User: How can a nanobody grip a helical surface that mixes greasy side chains with charged and polar ones? The target is a bacterial bAvd-like domain-containing protein.

Target sequence: MFYENMPLYLLLIEILKIEYTYIHNVQKEYKYSLGDEVICLTWNIIDLFIEAQTTNANTGEKKKIVTTIAQKLECLKLRIRFLTELKQLSLHQTTHINELVVGIGKMIGSWQKNV

Starting nanobody: QVQLVESGGGLVQAGGSLRLSCAVSGRISSDSTFGWFRQAPGKEREFVATIFWDVPLSLYADSVKGRFTISRDTAKNMVFLQMNSLKIEDTALYYCAVLEDLSKNMELRPDEYDYWGQGTQVTVSS

This is the structural model for those sequences.
């Protein structure tokens, strides 16, 4: 698949792996709610990214998909922030995830402007 | 306008290490990404590694993962490539490049990059 070499795809897969690693140690009280939501949002973004690669840009449908991706990224950022505030992620873990979120956000934002 | 000057190339034995530097002059956007590419004789220019300017997030070609590390120093306007466990097949002319606008094709291809250095030769001997 040509998109598997795209930087956005590679970053999305990387953040997904990091999330599984870090969520593993979240307290049970939050793991199966807030933790699962983080992972699920990331999978949803990946699925929408794949859908966008097979969607015709001339119909406006691709723009709607990319807008949805941007919205879900904001939802993901909020949940990561809450895990940090609930002391379920260390400062190092939060910094690591947020660096990925910044790179992903820059790419999605640029994509959204040009689709 | 950005200018890129590579240095640090040379002759090194297989298994050895070498550090390439890329001096960046001109205006650097926070949205810029920098990359290292290489071209062996008779081959096309190929992607090696890339890094975002304002966050230390990087990507690597499979052939160099675990051996090469890209980094940058935003205070000194420098980009680096630390090359460890060098192999004969790493022999190539190494180029630094910058992509200023991520809205272009997002496929790490040489023709997507805006400005290029002149290159620095790396030769790995047995």
């Amino acid at each position: 698949m040509f998109y598997e070499n795209m930087p956005l795809y590679l970053l999305l897969i990387e953040i997904l792996k990091i999330e599984y690693t870090y969520i593993h140690n979240v307290q049970k009280e939050y793991k199966y709610s807030l933790g699962d939501e983080v992972i699920c949002l990331t999978w949803n973004i990946i699925d929408l990214f794949i859908e966008a690669q097979t969607t015709n840009a001339n119909t406006g449908e691709k723009k709607k998909i990319v807008t949805t991706i941007a919205q879900k990224l904001e939802c993901l950022k909020l949940r990561i922030r809450f895990l940090t505030e609930l002391k379920q992620l260390s400062l190092h873990q939060t910094t690591h995830i947020n660096e990925l979120v910044v790179g992903i956000g820059k790419m999605i934002g640029s994509w959204q402007k040009n689709v | 306008q950005v200018q890129l000057v590579e240095s640090g190339g040379g002759l090194v034995q297989a298994g050895g290490s070498l550090r390439l530097s890329c001096a960046v002059s001109g205006r650097i956007s926070s949205d810029s990404t920098f990359g290292w590419f290489r071209q062996a004789p008779g081959k096309e220019r190929e992607f090696v590694a890339t890094i975002f300017w304002d966050v230390p997030l990087s990507l690597y070609a499979d052939s160099v993962k675990g051996r090469f590390t890209i980094s940058r120093d935003t205070a000194k306007n420098m980009v680096f490539l630390q090359m460890n466990s060098l192999k004969i097949e790493d022999t190539a002319l190494y180029y630094c490049a910058v992509l200023e606008d991520l809205s272009k094709n997002m496929e790490l291809r040489p023709d997507e990059y805006d400005y290029w250095g002149q290159g620095t030769q790396v030769t790995v001997s047995s």

Advisor: It has to bury the greasy parts while leaving polar groups a partner or access to water. Initially, CDR2 covers the target's Pro7, Leu10, Leu11 and residues from Glu99 to Met107, while CDR3 reaches Met6, Ser110 and Asn114. Binder Asp31 and Asp54 form salt bridges with target Lys106. Numbering is sequential along each chain, without an antibody scheme. Every structure and binding effect here is computed rather than measured.

User: What do Leu59Phe in CDR2 and Ser103Thr in CDR3 do?

Advisor: The pair is predicted to be neutral, so the starting design remains the current lead. Phe59 covers the same target residues as leucine: Pro7, Leu10 and Leu11. Thr103 keeps the backbone hydrogen bond to target Ser110 but loses the bond to Asn114.

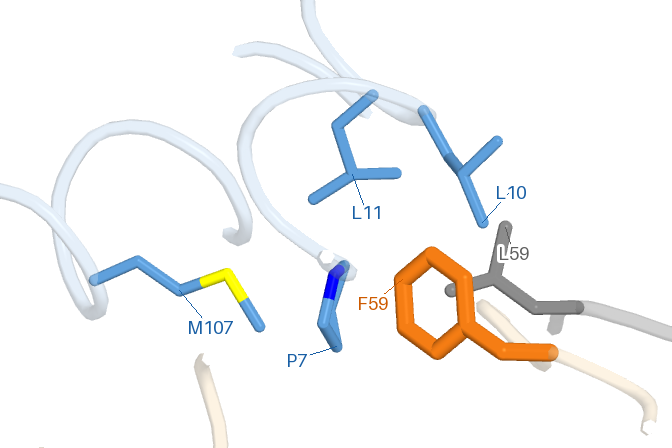
Leu59Phe beside target Pro7, Leu10 and Leu11, with the old side chain gray, the new orange and target residues blue. These views use one predicted model apiece and draw its polar contacts as dashes; the description keeps to bonds found in a majority of the models.

User: And Val55Trp with Leu59Met, both in CDR2?

Advisor: This variant is predicted to be deleterious. Trp55 extends beyond target Val102 to Glu99 and Lys106, bonding to the Glu99 backbone, but binder Asp31 loses its salt bridge. Met59 no longer reaches target Leu11. Either loss could outweigh the added contact.

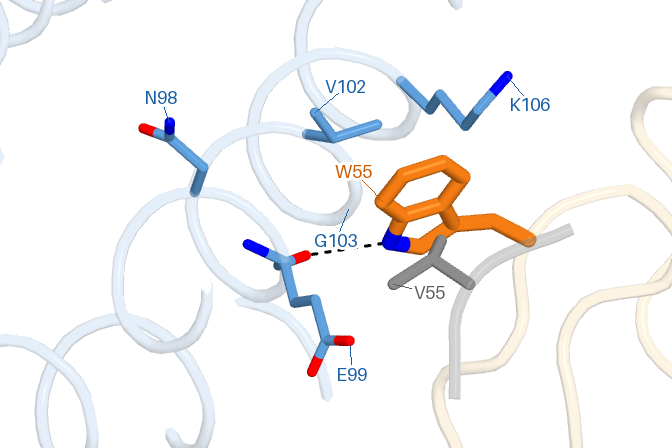
Val55Trp with target Glu99, Val102 and Lys106.

User: What about Leu102Val and Lys104Tyr in CDR3?

Advisor: They are predicted to be beneficial, and the variant becomes the current lead. Lys104 has no stable contact, whereas tyrosine lies against target Met6, Leu8, Met107 and Trp111, hydrogen bonding to the last. An aromatic ring plausibly suits this greasy patch better than a charge. Binder Val102 also adds contact with target Met107 and a backbone bond to Ser110, so credit cannot be divided.

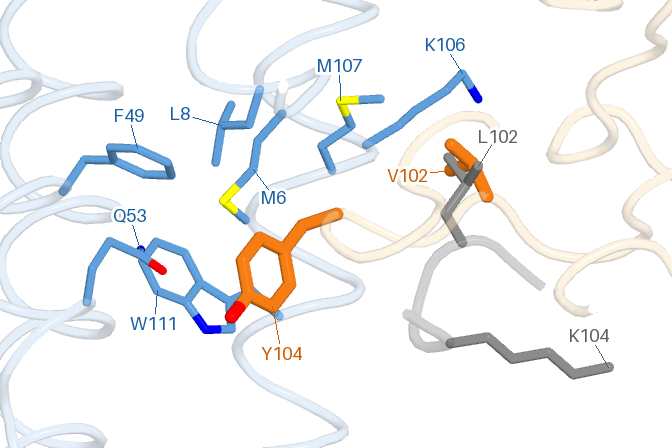
Lys104Tyr and Leu102Val near target Leu8, Met107 and Trp111, with the old binder laid onto the new pose.

User: What does Asp54Val do alone?

Advisor: It is predicted to be strongly deleterious. This CDR2 aspartate pairs with target Lys106, while valine finds no lasting partner. Losing that charge pair is the likely cause.

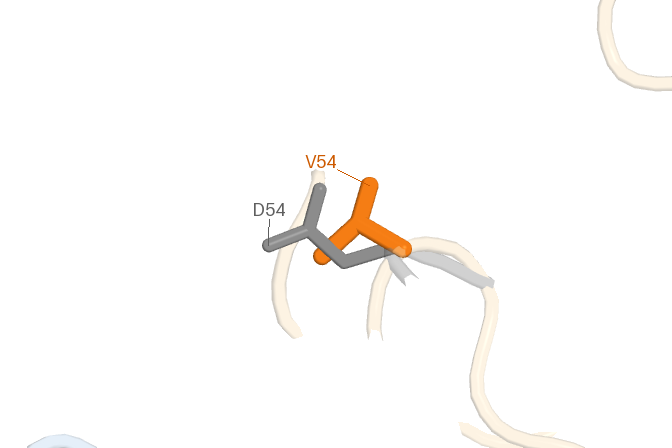
Asp54Val, with the old binder laid onto the new pose and no target residue near enough to draw.

User: How about Leu57Tyr in CDR2 with Leu108Val in CDR3?

Advisor: A strongly deleterious effect is predicted, and the binder cannot be placed reliably. In the current lead, Leu57 rests on target Leu11 and Leu100, and Leu108 on Pro7. Tyrosine may be too bulky or valine too short, but new contacts cannot be read.

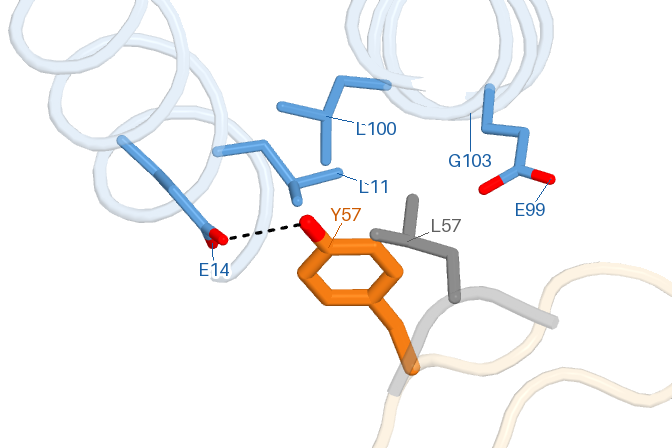
Leu57Tyr with target Leu11, Glu14 and Leu100.

User: And Asp54Asn with Tyr104Arg?

Advisor: Together they are predicted to be deleterious. Neither new side chain holds onto the target, and the binder shifts. Asparagine lacks the charge to pair with target Lys106, and arginine seems ill suited to the greasy patch around Trp111.

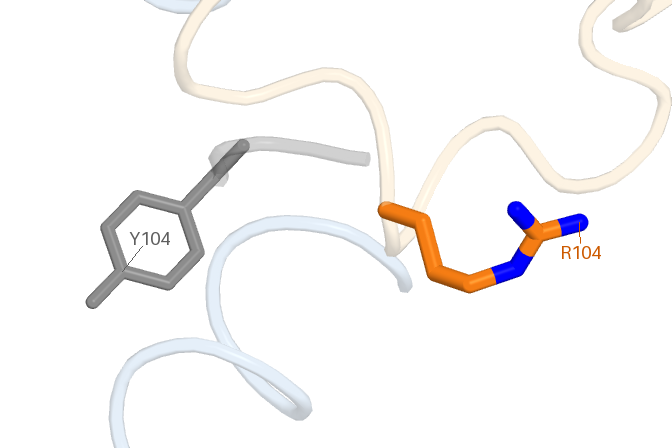
Tyr104Arg, with the old binder laid onto the new pose and no target residue within drawing range.

User: What happens with Leu57Val and Asn105Asp?

Advisor: The prediction is beneficial, and both carry into the current lead. Val57 keeps target Leu11 and Leu100 and adds Glu99. Asp105, in CDR3, only grazes the target, much as asparagine does. Binder Leu59 regains target Leu11, and Tyr104 gains a backbone-to-backbone hydrogen bond with target Leu8, suggesting that the loops settle more snugly.

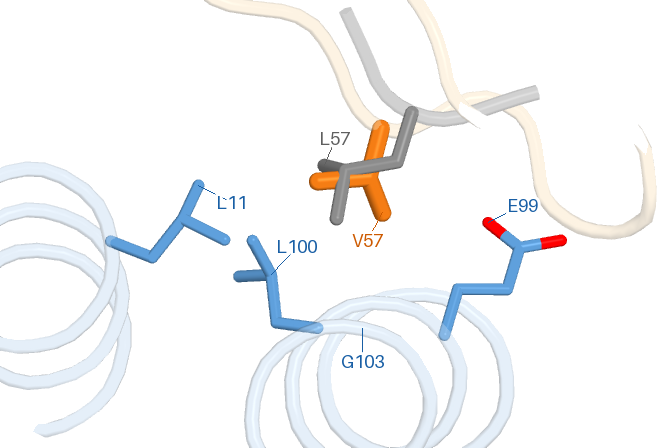
Leu57Val among target Leu11, Glu99 and Leu100.

User: What about Phe52Leu in CDR2?

Advisor: This mutation is predicted to be beneficial and joins the current lead. Phenylalanine touches target Leu11, Gly103, Lys106 and Met107, but leucine keeps only Gly103. In CDR3, Asp101 gains a hydrogen bond to target Ser110 as binder Val102 loses one. The contacts do not readily explain the gain.

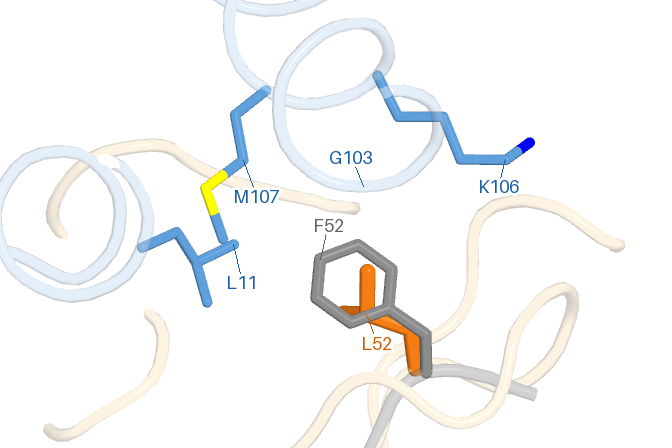
Phe52Leu with target Leu11, Gly103, Lys106 and Met107.

User: And Leu59Trp together with Leu99Gly, Glu107Leu and Pro110Ala in CDR3?

Advisor: The set is predicted to be beneficial, giving a new current lead. Trp59 retains target Pro7, Leu10 and Leu11, adds Met107 and hydrogen bonds to the Pro7 backbone, something leucine's side chain cannot do. Binder Leu107 touches target Pro7, as glutamate does, and also Met107. Binder positions 99 and 110 make no stable contact before or after. Fuller hydrophobic burial is a plausible reason, though no mutation is isolated.

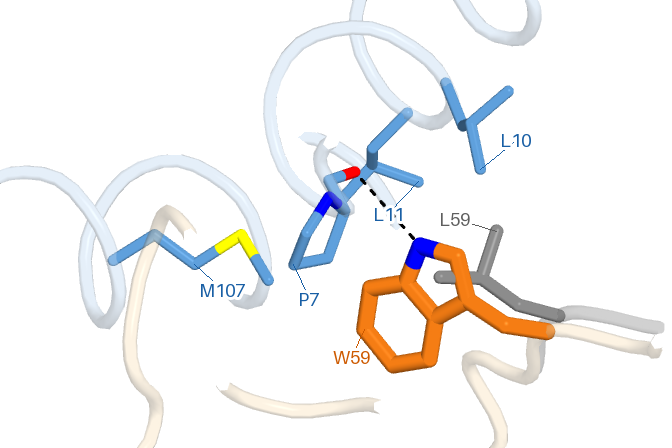
Leu59Trp beside target Pro7, Leu10, Leu11 and Met107.

User: What of Asp31Gln in CDR1 with Asp101Asn, Tyr104Ser and Asp105Gly?

Advisor: These are predicted to be strongly deleterious. Gln31 gives up the salt bridge to target Lys106, and Asn101 the bond to Ser110. Ser104 touches only target Met107, abandoning the tyrosine's current partners Leu8, Phe49 and Trp111. Gly105 merely brushes target Met6 and Pro7. Any of these losses could contribute.

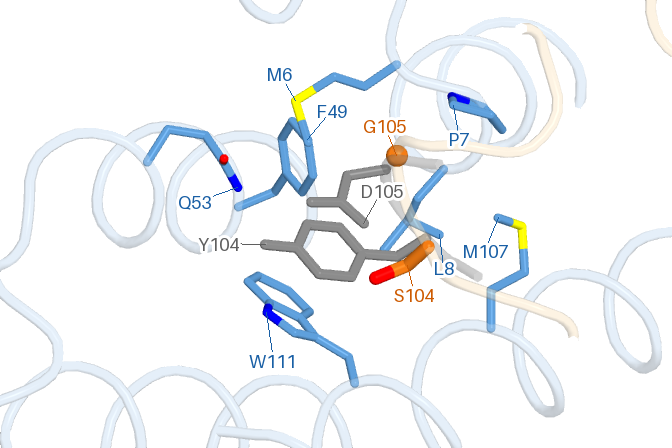
Tyr104Ser and Asp105Gly near target Met6, Leu8, Phe49 and Trp111.

User: How do Asp54Thr and Leu107Pro fare?

Advisor: The predicted effect is strongly deleterious. Thr54 hardly reaches target Lys106 and cannot form a salt bridge. Binder Pro107 loses the leucine's contacts with target Pro7 and Met107, and may also constrain the loop.

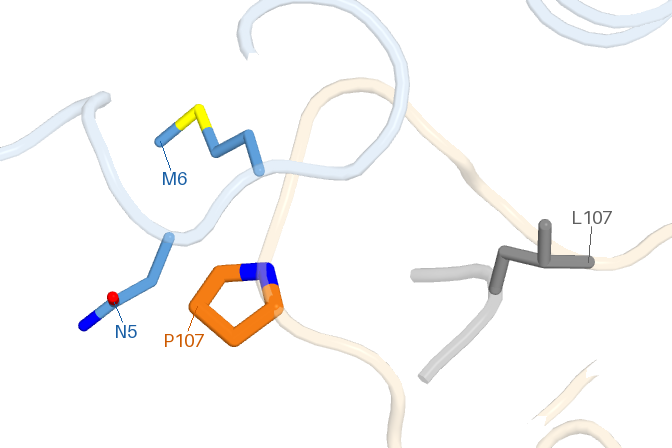
Leu107Pro near target Asn5 and Met6, with the old binder laid onto the new pose.

User: And Asp105Met by itself?

Advisor: It is predicted to be strongly deleterious, although both side chains touch target Met6. Binder Asp101 loses its bond to target Ser110, and Tyr104 trades target Phe49 for Met6. The aspartate may help shape CDR3, since its direct contact does not explain so large an effect.

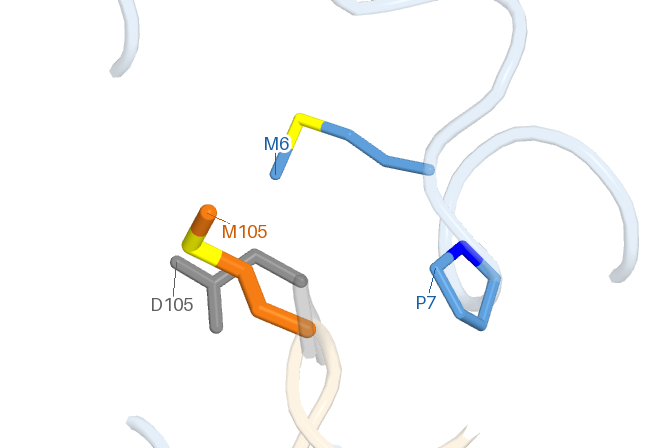
Asp105Met beside target Met6 and Pro7.

User: What about Asp54Thr with Tyr104Pro?

Advisor: This combination is predicted to be strongly deleterious. The salt bridge from position 54 disappears. Pro104 still touches target Leu8 and Trp111, but loses Phe49 and, lacking an amide hydrogen, the backbone bond to Leu8. A new salt bridge from binder Asp101 to target Lys113 apparently cannot compensate.

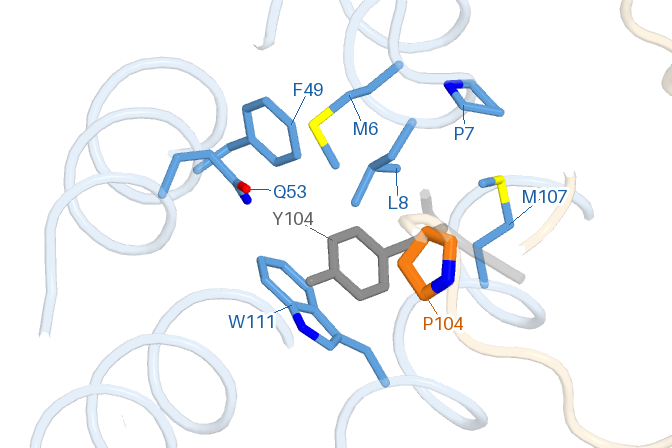
Tyr104Pro with target Leu8, Phe49, Met107 and Trp111.

User: And Trp59Leu with Tyr104Pro?

Advisor: The prediction is strongly deleterious, with no trustworthy binding arrangement. The variant removes two aromatic residues that cover hydrophobic surface and hydrogen bond to the target backbone at Pro7 and Leu8. Leucine serves at 59 in earlier leads, which casts suspicion on proline without isolating it.

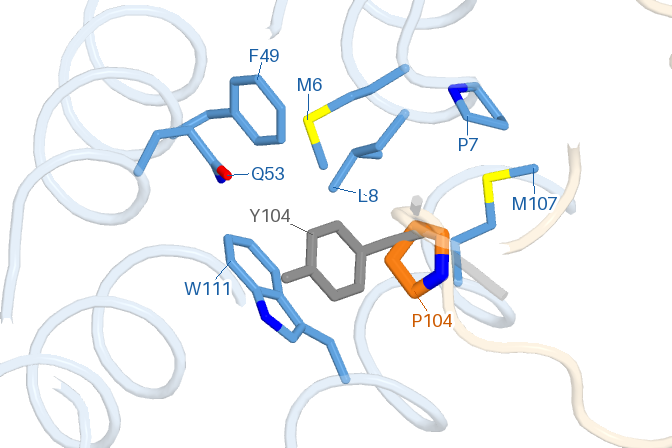
Tyr104Pro near target Pro7, Leu8, Phe49 and Trp111.

User: What do Pro56Lys in CDR2 and Asp105Ile do?

Advisor: They are predicted to be strongly deleterious. Pro56 rests against target Glu99, which lysine only skims despite its opposite charge. Ile105 keeps target Met6, but the hydrogen bonds from binder Asp101 and Tyr104 to target Ser110 and Leu8 vanish. As with methionine, a greasy residue at 105 may unsettle the loop.

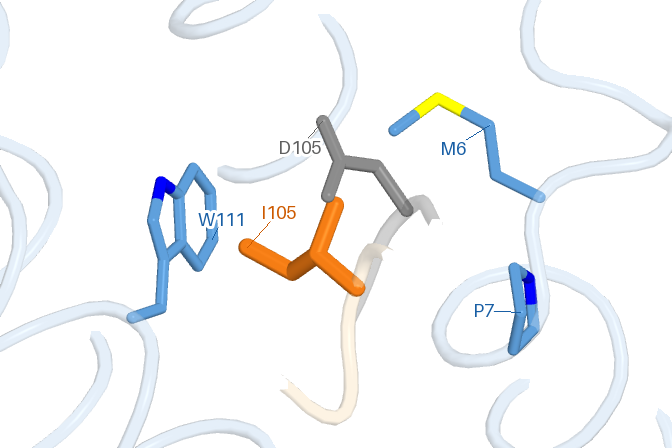
Asp105Ile with target Met6, Pro7 and Trp111.

User: How about Leu52Phe, Pro56Arg, Tyr104Asp and Arg109Gly?

Advisor: A strongly deleterious result is predicted. Phe52 recovers contacts around target Gly103, and Arg56 forms a salt bridge with target Glu99. Asp104 bonds to the target's Leu8 backbone but leaves Phe49 and Trp111, putting a charge against greasy surface, which is probably costly. Position 109 in CDR3 has no stable contact either way.

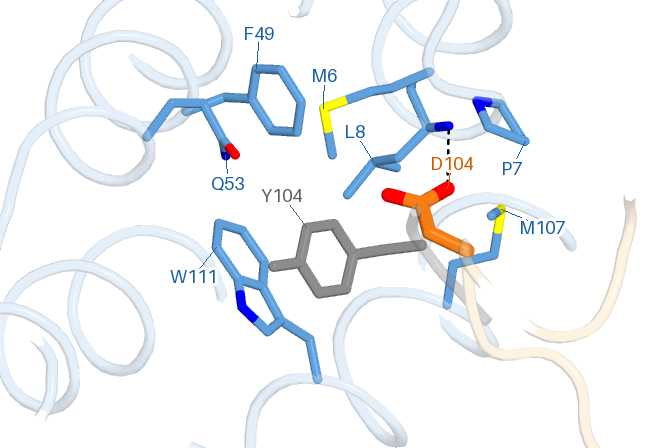
Tyr104Asp among target Leu8, Phe49, Met107 and Trp111.

User: And Asp31Phe with Asp54Gln?

Advisor: The pair is predicted to be strongly deleterious, and the binder's placement becomes uncertain. Both aspartates pair with target Lys106 in the current lead. Neither replacement is charged, so that anchor is presumably gone.

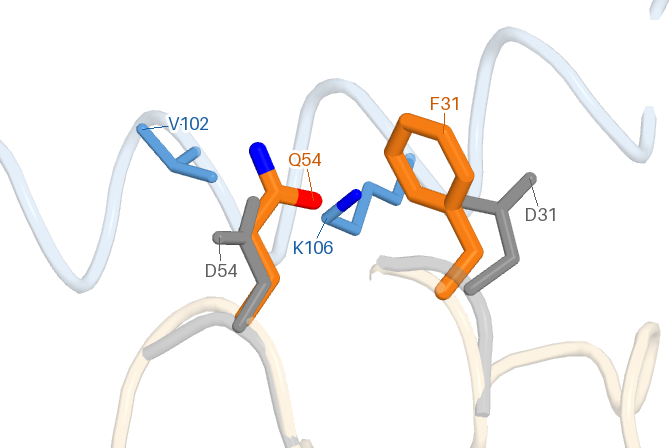
Asp31Phe and Asp54Gln near target Val102 and Lys106, with the variant laid onto the earlier design's pose.

User: What about Trp59Tyr with Val102Gln?

Advisor: This is predicted to be strongly deleterious, and the binder adopts a different pose. Tyr59 only brushes target Asn5, leaving the patch around Pro7. Gln102 loses the valine's contacts with target Lys106 and Met107. A polar amide may fit poorly there, but either mutation could drive the move.

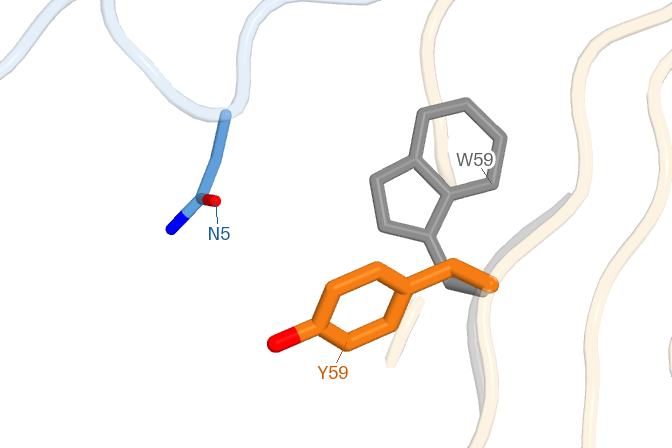
Trp59Tyr near target Asn5, with the old binder laid onto the new pose.

User: Which design is best overall?

Advisor: It is the current lead, carrying Phe52Leu, Leu57Val, Leu59Trp, Leu99Gly, Leu102Val, Lys104Tyr, Asn105Asp, Glu107Leu and Pro110Ala. It is predicted to be far better than the start, with a confidently modelled interface.

Final nanobody: QVQLVESGGGLVQAGGSLRLSCAVSGRISSDSTFGWFRQAPGKEREFVATILWDVPVSWYADSVKGRFTISRDTAKNMVFLQMNSLKIEDTALYYCAVGEDVSYDMLLRADEYDYWGQGTQVTVSS

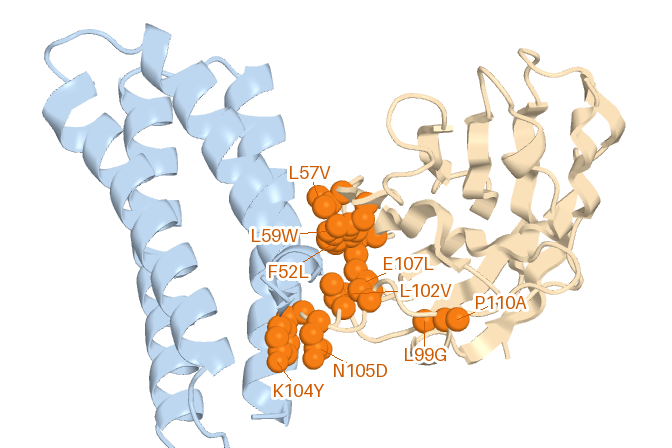
The final complex, target pale blue and binder pale orange, with side chains that differ from the start as orange spheres.

User: So what does this target want from a binder?

Advisor: The predictions favor charge pairing beside broad hydrophobic cover. Target Lys106 is met by binder Asp31 and Asp54, with the evidence clearest for Asp54. Binder Tyr104 covers target Leu8, Phe49 and Trp111, while Trp59 covers Pro7, Leu10, Leu11 and Met107, and both hydrogen bond to the target backbone. Around them, the favored binder has aliphatic residues at 52, 55, 57, 102, 107 and 108, proline at 56, Asp101 bonding to target Ser110, and aspartate at 105.

The predictions argue against removing the charge at 54 or putting a greasy residue at 105. Charged, small or proline replacements at 104 and extra bulk at 55 or 57 also look unfavorable, though these appear only alongside other mutations.